The target is the Mor transcription activator family protein from Serratia (the sequence may be only one domain of it), and the binder is a 67-residue minibinder.

Target sequence: MDLEQMSDLLPPIVLDLIKLIGYQDTAKLISKIGGITFPVSQGMRNKDNFRRDYIVQAVGKDSAEKIERQLGGDVIYIPRCASALREWRNLELVREYRALLATGVSGRRALLKLCPQYGISDRRAQIILARYTDAGKQMGLL

Starting binder, the first baseline: MSILDLDPEERRVYRRLERRADREIRRAERRKANGEISEEEETQEELVINFRFNFEFQRWLRRYRAQ

Predicted complex (target, then binder):
Amino acid sequence: MDLEQMSDLLPPIVLDLIKLIGYQDTAKLISKIGGITFPVSQGMRNKDNFRRDYIVQAVGKDSAEKIERQLGGDVIYIPRCASALREWRNLELVREYRALLATGVSGRRALLKLCPQYGISDRRAQIILARYTDAGKQMGLL
Amino acid sequence: MSILDLDPEERRVYRRLERRADREIRRAERRKANGEISEEEETQEELVINFRFNFEFQRWLRRYRAQ
Repeated sequence: MDLEQMSDLLPPIVLDLIKLIGYQDTAKLISKIGGITFPVSQGMRNKDNFRRDYIVQAVGKDSAEKIERQLGGDVIYIPRCASALREWRNLELVREYRALLATGVSGRRALLKLCPQYGISDRRAQIILARYTDAGKQMGLL
Repeated sequence: MSILDLDPEERRVYRRLERRADREIRRAERRKANGEISEEEETQEELVINFRFNFEFQRWLRRYRAQ
């Protein structure tokens, strides 16, 4: 599965959110409000900030500000895609891991970079990689 | 493709197709909850649903923008 096919595995709004606030905060947002339509406030002119507070509780202040800046004044639907997002993460982890190995980065150093990015343990990442190893021939001999 | 680049008509069509995909995903979730499909089968169905949504929207978008 190539990069273009991987981008088609998720709704475009989810990919936009990943680019804007990262995988982990996108996953938190989907976990908390997946399946609902959400009006995004336009900042200081909105005296009732309870919607902003709800986003801040889900993803933190910095990500909430990014969402308001880019999507303020819009009504957005947050899809129900937790299962698809998790599988997309697994496929993306494998792709990025292989790309790092191809540049000469060790497997251990690759996981030190990737595990924090996705909020997974080293143990979990190794399990994922074992499931998707197309050929141990390329990897395990280094 | 970014939803930030869509005009109002494009957003309306996007949301219509998105709601259809959401109903299909909810159906797959219920089938998994009822034991009719496995967790792995549900995940694969949802990936296919998203792929079809993207394909249909992009096909419509190309036609719309060409006129």

The structures and outcomes here were all computed, not measured: binding effects were predicted by scoring modelled interfaces, so whether any of these designs really binds is unknown.

The first candidate was D22M+E39Q, and it was predicted to bind far worse than the baseline, which stayed as it was. Asp22, on the binder's first helix, had hydrogen-bonded to target Tyr77 and lain against it; Glu39, on the second helix, had formed a salt bridge with target Arg86. The candidate had no reliably placed interface to compare. A likely factor is that neutral Gln39 cannot pair with Arg86 as a charged glutamate does, but the two substitutions were not separated.

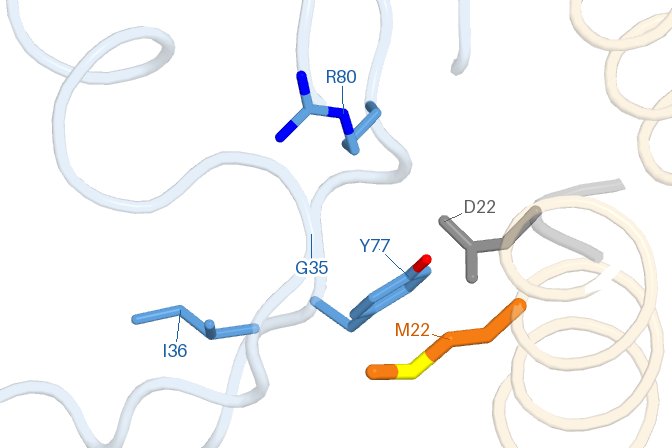
D22M, with the old side chain in gray, the new one in orange and target residues, including Tyr77 and Arg80, in blue. In every panel, a dashed line is a polar contact in that particular model; the description keeps to bonds found in a majority of the models.

N50F+F51H came next, both on helix 2, and the modelled interaction got stronger. Asn50 had hydrogen-bonded to the backbone of target Leu9 and touched Leu9, Leu10 and Pro11. Phe50 gave up that bond and packed against target Leu10, Pro11, Cys81 and Ala84. His51 kept what Phe51 had, a backbone-to-backbone hydrogen bond and packing with target Asp8. Binder Glu46 also gained a hydrogen bond to the backbone of Ala84. The larger nonpolar surface at 50 probably suits this mostly nonpolar patch, though the pair was tested together. Both substitutions entered the baseline.

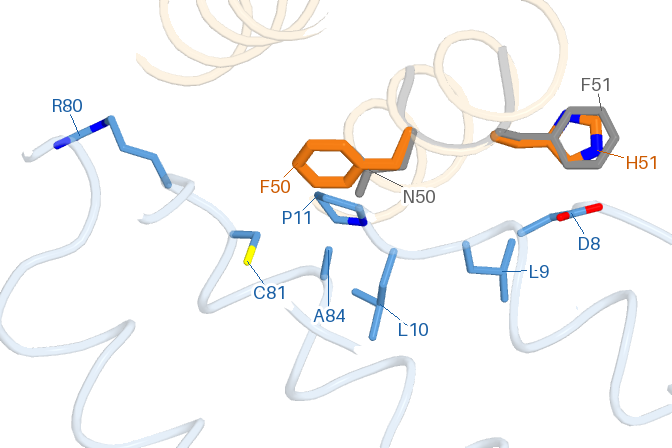
N50F and F51H, drawn with target residues including Asp8, Leu10, Pro11, Cys81 and Ala84.

I25K, a single substitution on helix 1, underperformed the baseline in silico by a wide margin and was dropped. Ile25 had made only marginal contact with target Arg80. Lys25 lay more fully against it, but that places two positive charges side by side, which probably cost more than the added contact gave. Binder Arg26 lost its own packing on Arg80, and Thr43 its packing on target Glu87.

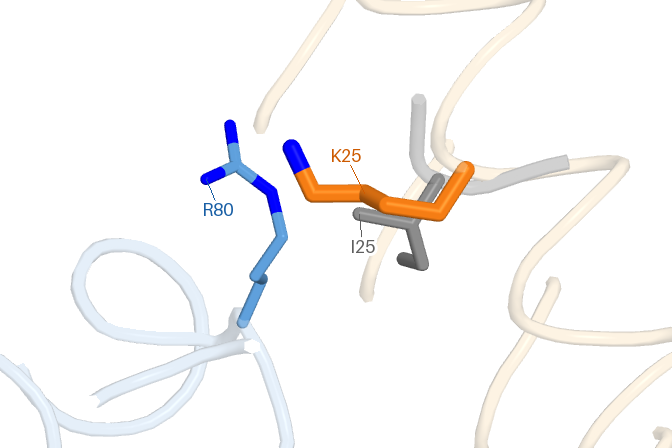
I25K beside target Arg80.

With Y14I+V48L, the modelled interface deteriorated, so the baseline held. Tyr14, on helix 1, had packed on target Pro12 and hydrogen-bonded to the backbone of Ile13. Ile14 kept the packing but has no hydroxyl, which probably explains the missing bond. Position 48, on helix 2, had no steady target contact before or after, so the contacts say nothing about its share. New packing by binder Arg15 on Val75 and Arg19 on Tyr77 did not make up the difference.

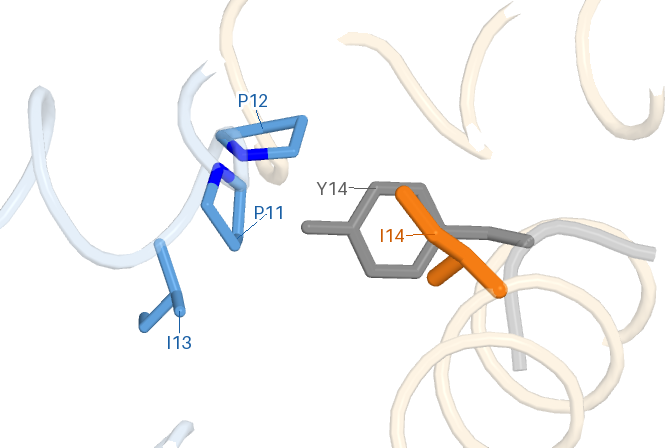
Y14I, with target Pro11, Pro12 and Ile13.

H51A tested position 51 alone, and it was a much poorer predicted binder; His51 stayed. The histidine had packed on target Asp8 and shared a backbone-to-backbone hydrogen bond with it. Ala51 only grazed Asp8 and Leu9, and the backbone bond was gone, as was Glu46's bond to the backbone of Ala84. The small methyl side chain probably offers too little to hold this stretch of helix 2 against the target.

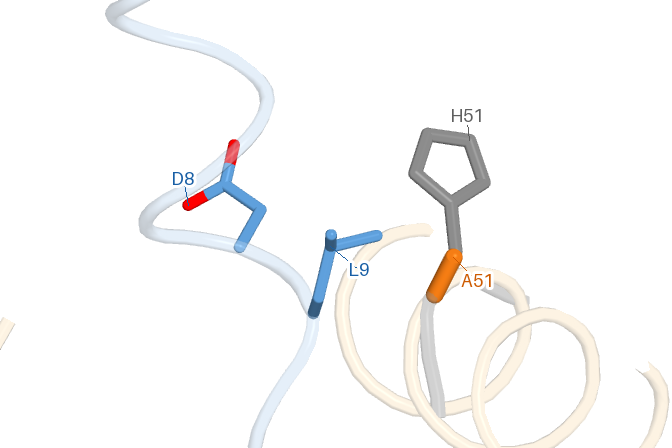
H51A, with target Asp8 and Leu9.

R15S+R26T, both on helix 1, was predicted to bind far worse, and neither was kept. Arg15 had packed on target Tyr77, while Ser15 reached nothing steadily. Arg26 had packed on target Arg80 despite the matching charge. Thr26 removed that clash of charges and even hydrogen-bonded to Arg80, yet the candidate still fell. Losing two long side chains probably mattered more, though their shares are unknown. Tyr14's bond to the backbone of Ile13 also disappeared.

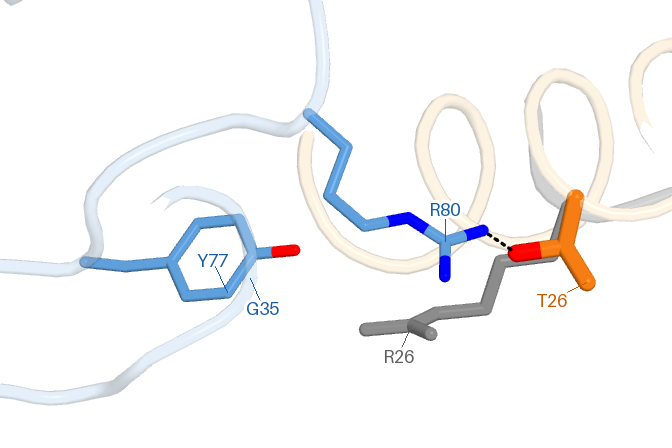
R26T, with target Gly35, Tyr77 and Arg80.

For S2N+Q44D, the modelled interaction got much weaker, and the baseline was unchanged. Ser2, in the binder's N-terminal loop, had hydrogen-bonded to target Asp16; the bulkier Asn2 made only slight contact there. On helix 2, Gln44 had sat at the edge of target Glu87, and Asp44 put a second negative charge next to it. That repulsion is a plausible cost, but the pair cannot be split.

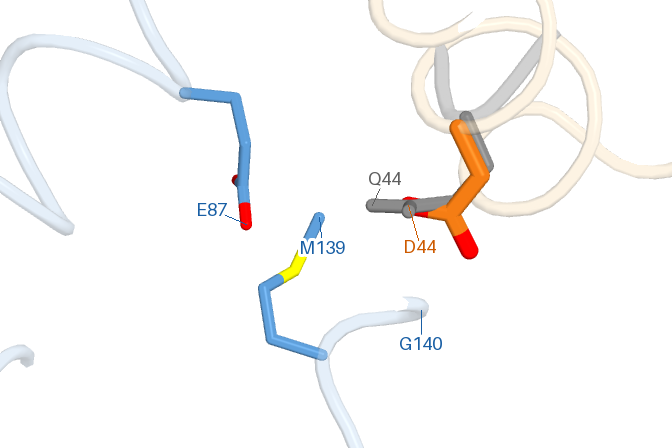
Q44D, with target Glu87, Met139 and Gly140.

Y14F+F50L underperformed heavily in silico and was not carried forward. Tyr14 had its packing on target Pro12 and its bond to the backbone of Ile13; Phe50 filled the patch formed by Leu10, Pro11, Cys81 and Ala84. No dependable pose emerged, so new contacts cannot be described. Phe14 lacks the hydroxyl, and Leu50 is smaller and not aromatic; either change could have contributed.

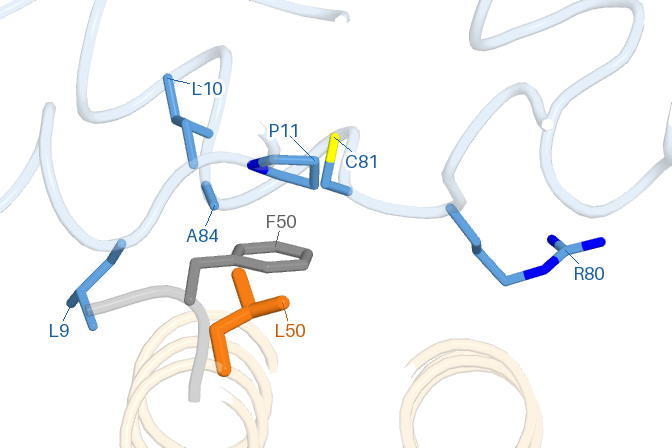
F50L, drawn with target residues including Leu10, Pro11, Cys81 and Ala84.

D22Y+F53M was another far poorer predicted binder, leaving the baseline in place. Asp22 had been bonded to and packed on target Tyr77, and Phe53, on helix 2, had packed on target Pro11 and Pro12. The model could not place this candidate with confidence. Tyr22 is much bulkier than aspartate, and Met53 swaps a flat ring for a flexible chain, but the contacts cannot show which one hurt.

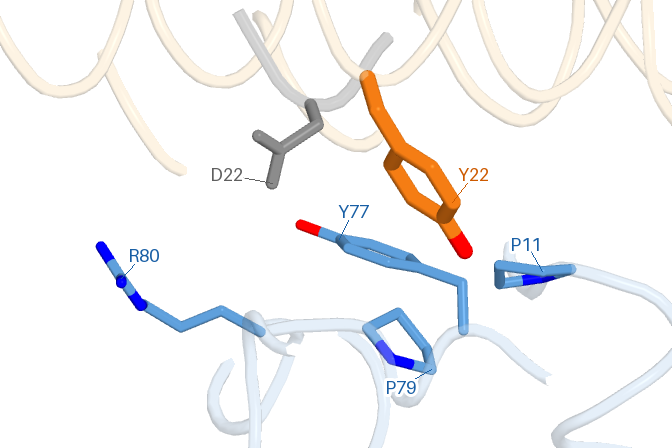
D22Y, with target Pro11, Tyr77, Pro79 and Arg80.

L4Q+F53E brought a severe predicted loss of binding, and both residues reverted. Leu4, in the N-terminal loop, had packed on target Leu71, and Phe53 on Pro11 and Pro12. Again the predicted placement was too uncertain to read. Both substitutions put polar groups, one of them charged, where nonpolar side chains had met nonpolar residues, a probable reason for the drop.

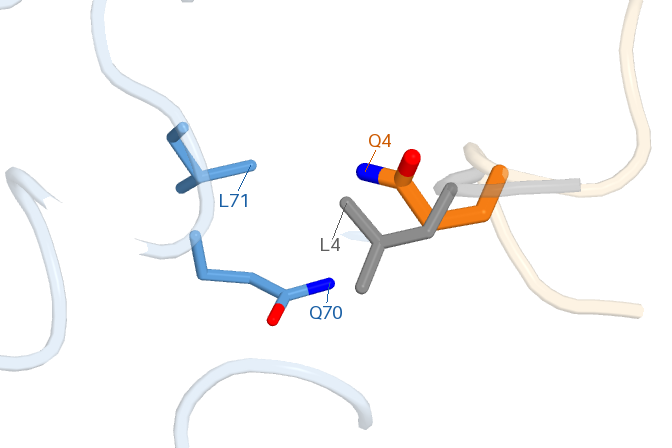
L4Q, with target Gln70 and Leu71.

E18A+E29R, on helix 1, was predicted to bind worse, so the baseline stood. Ala18 still packed on target Tyr77, as Glu18 had, and added Pro79. At 29, a salt bridge between Glu29 and target Arg80 gave way to two arginines close together. That swap from attraction to repulsion is the likelier cost, and it came despite new packing by binder Arg15, Arg19 and Asp22.

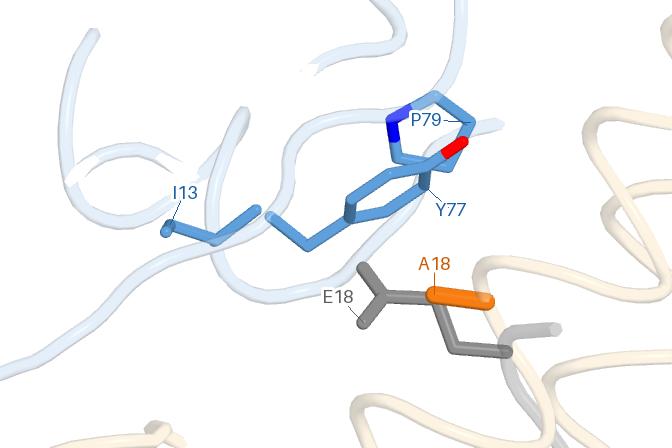
E18A, with target Ile13, Tyr77 and Pro79.

E29Q+F50D made the modelled interface far worse and was set aside. Gln29 lost the salt bridge to target Arg80 and found no steady partner. Asp50 formed its own salt bridge with Arg80 and a hydrogen bond to the backbone of Ser83, but the whole binder sat in a different pose. A charged side chain probably cannot replace phenylalanine in the nonpolar patch, even with a new ion pair.

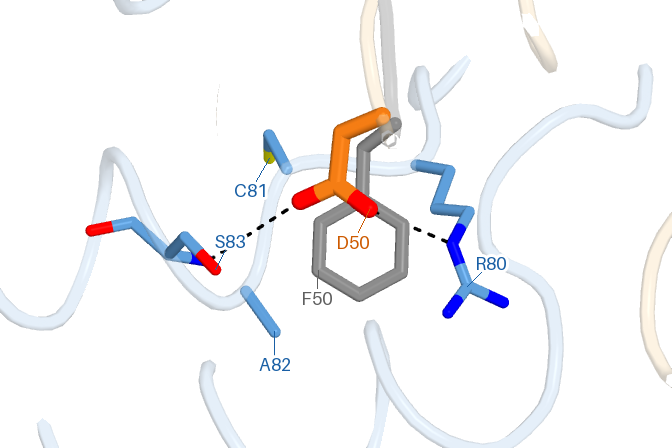
F50D, with the old binder laid onto the new pose, near target Arg80, Cys81, Ala82 and Ser83.

R26L+L47N was predicted to bind far worse than the baseline, which did not change. Arg26 had rested on target Arg80, and Leu47, on helix 2, had packed on target Ala84 and Glu87. There was no trustworthy pose to inspect. Asn47 is more polar than leucine and would probably sit less well on Ala84, but Leu26 may share the blame.

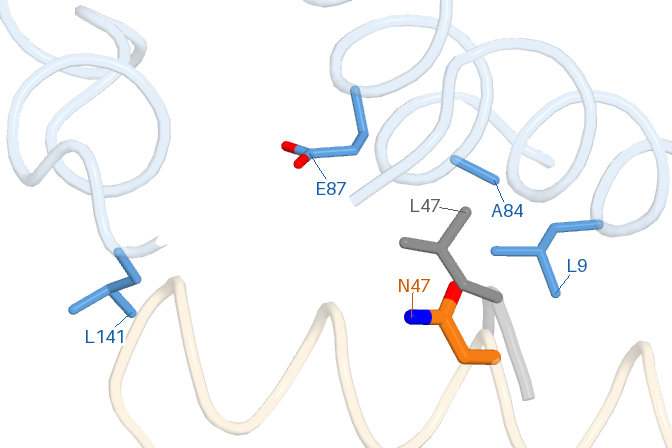
L47N, with target Leu9, Ala84, Glu87 and Leu141.

S2P+R26E also did far worse in silico, and the baseline kept Ser2 and Arg26. Ser2 had supplied the hydrogen bond to target Asp16, which a proline side chain cannot make. Glu26 should attract target Arg80 where arginine repels it, yet that brought no visible rescue. With the predicted pose unreliable, the contacts do not settle the cause.

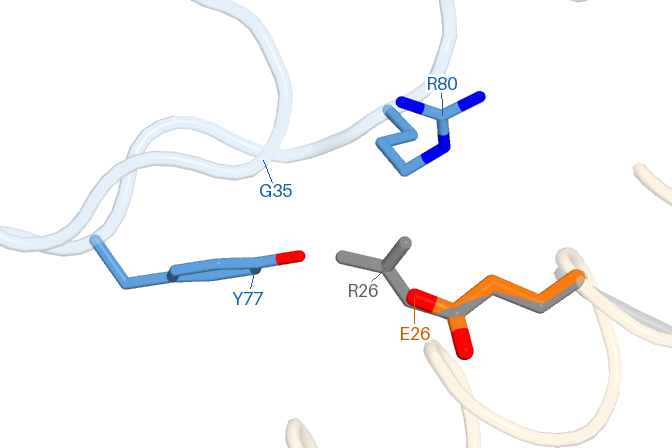
R26E, with the variant laid onto the earlier design's pose, near target Gly35, Tyr77 and Arg80.

R26Q+F50R was a far poorer predicted binder and was discarded. Gln26 still packed on target Arg80. Arg50 kept Pro11 and Cys81 and bonded to the backbone of Arg80, but lost Leu10 and Ala84. Elsewhere, Ile3 lost Ile13, Leu4 lost Leu71, and Arg11 lost its salt bridge with target Asp74. A positive charge at 50, close to Arg80, is a probable part of the problem.

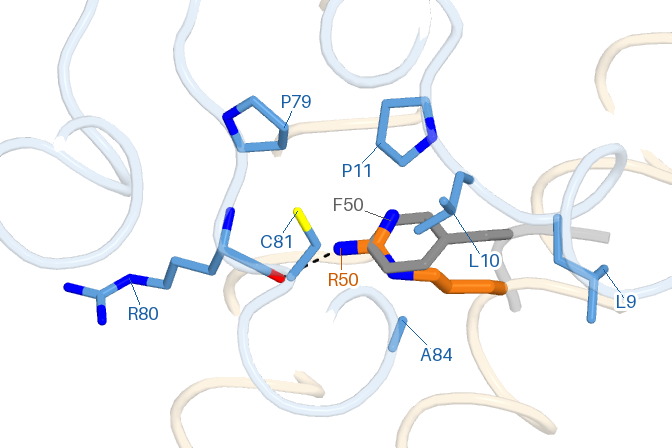
F50R, drawn with target residues including Leu10, Pro11, Arg80, Cys81 and Ala84.

D22Q, tried alone, outperformed the baseline in silico and was carried forward. Asp22 had bonded to and packed on target Tyr77. Gln22 instead packed on Pro79 and Arg80 and hydrogen-bonded to the backbone of Arg80. Its extra length while staying polar probably helped. Arg26 gained a bond to the backbone of Gly35, while Glu18 lost its packing on Tyr77.

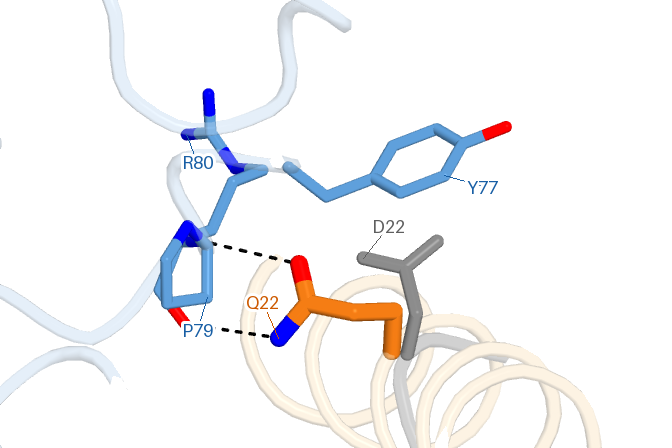
D22Q, with target Tyr77, Pro79 and Arg80.

I3V+Q58K was predicted to bind better still, and both substitutions joined the baseline. In the N-terminal loop, Val3 kept everything Ile3 had: packing on target Pro12 and Ile13, and a hydrogen bond from its backbone to Asp16. At 58, on helix 2, Gln58 had no steady contact, whereas Lys58 formed a salt bridge with target Asp8. That opposite-charge pair is the plainest explanation, though the two were not tested apart. Gln22 also regained contact with Tyr77, as did Glu18, while Arg26 lost its bond to Gly35.

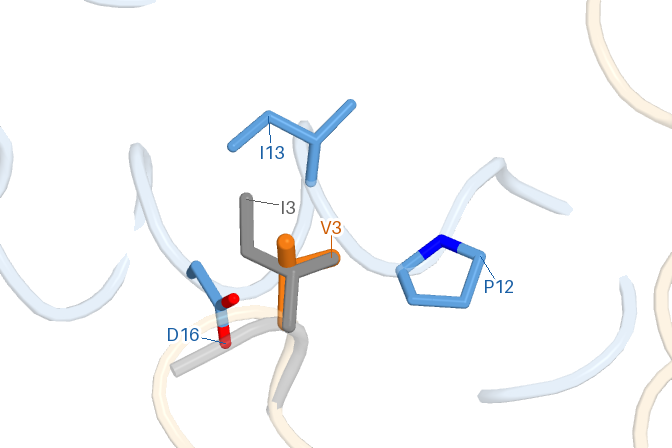
I3V, with target Pro12, Ile13 and Asp16.

R15W+F50Y weakened the modelled interaction, and the baseline was retained. Arg15 had hydrogen-bonded to the backbone of target Val75; Trp15 packed on Ile13 and Tyr77 instead. Tyr50 kept most of the phenylalanine's packing, losing Leu9, and added a bond to the backbone of Arg80. Arg26 lost its bond to Tyr77. Trading arginine's polar reach for a bulky ring may have cost more than it gave, but Tyr50 cannot be cleared.

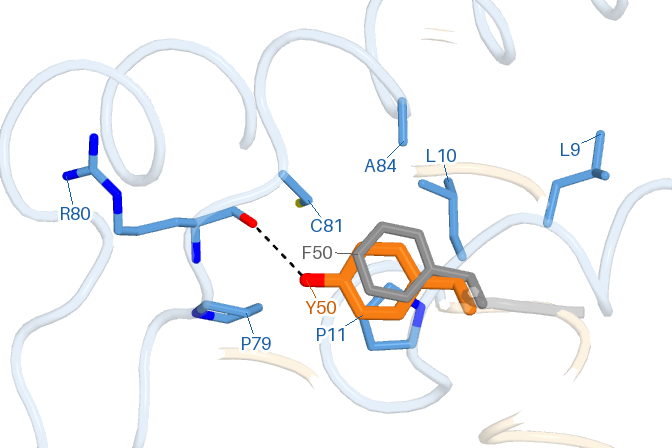
F50Y, drawn with target residues including Leu9, Leu10, Pro11, Arg80, Cys81 and Ala84.

L4V left predicted binding about the same, so it was not adopted. Leu4 had packed on target Leu71, while the shorter Val4 only skimmed Asp16, Gln70 and Leu71. This contact probably contributes little, at least between two nonpolar side chains.

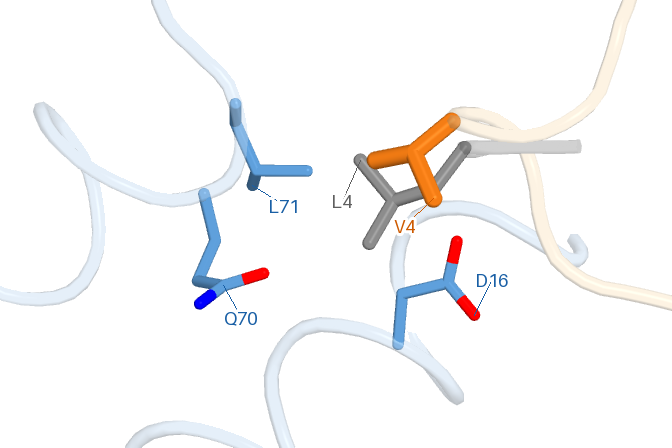
L4V, with target Asp16, Gln70 and Leu71.

The overall best was therefore the I3V+Q58K candidate, which also carries D22Q, N50F and F51H. It was predicted to bind far better than the starting design.

Final binder: MSVLDLDPEERRVYRRLERRAQREIRRAERRKANGEISEEEETQEELVIFHRFNFEFKRWLRRYRAQ

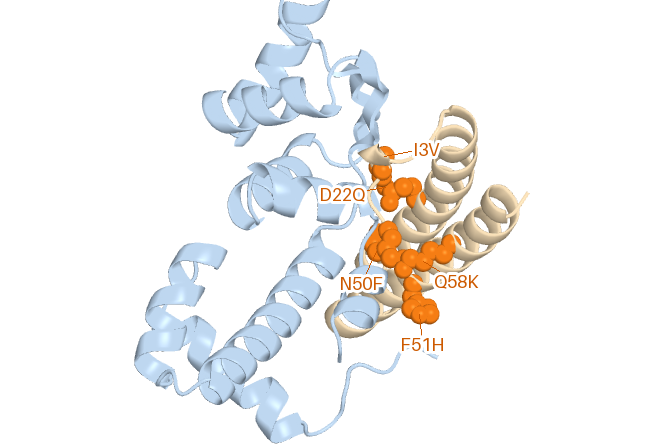
The whole final complex, with the target in pale blue, the binder in pale orange and the side chains that differ from the start as orange spheres.

The predictions favor a binder that lays a nonpolar helix face on the target's Leu9 to Pro12 stretch and Ala84, with polar and charged residues around it. Position 50 favors phenylalanine; leucine, tyrosine, aspartate and arginine all came out behind it, though always with a second substitution. Leu47 and Phe53 also look worth keeping nonpolar, on similarly paired evidence. Position 51 needs more than alanine, and histidine served well. Tyr14 seems to want both its ring and its hydroxyl.

Around Arg80, the predictions favor Glu29 for its opposite charge and a long polar glutamine at 22, and they warn clearly against lysine at 25. Arg26 is the exception to simple charge logic: every replacement came in a losing pair, so keeping it is the cautious choice. Glu39 facing Arg86 and Lys58 facing Asp8 follow the opposite-charge rule, again from paired tests. In the N-terminal loop, Ser2 looks worth keeping, valine works at 3, and position 4 tolerates leucine or valine. Above all, avoid placing like charges together at the edge, or charge in the nonpolar patch: a new hydrogen bond or salt bridge did not rescue such candidates here.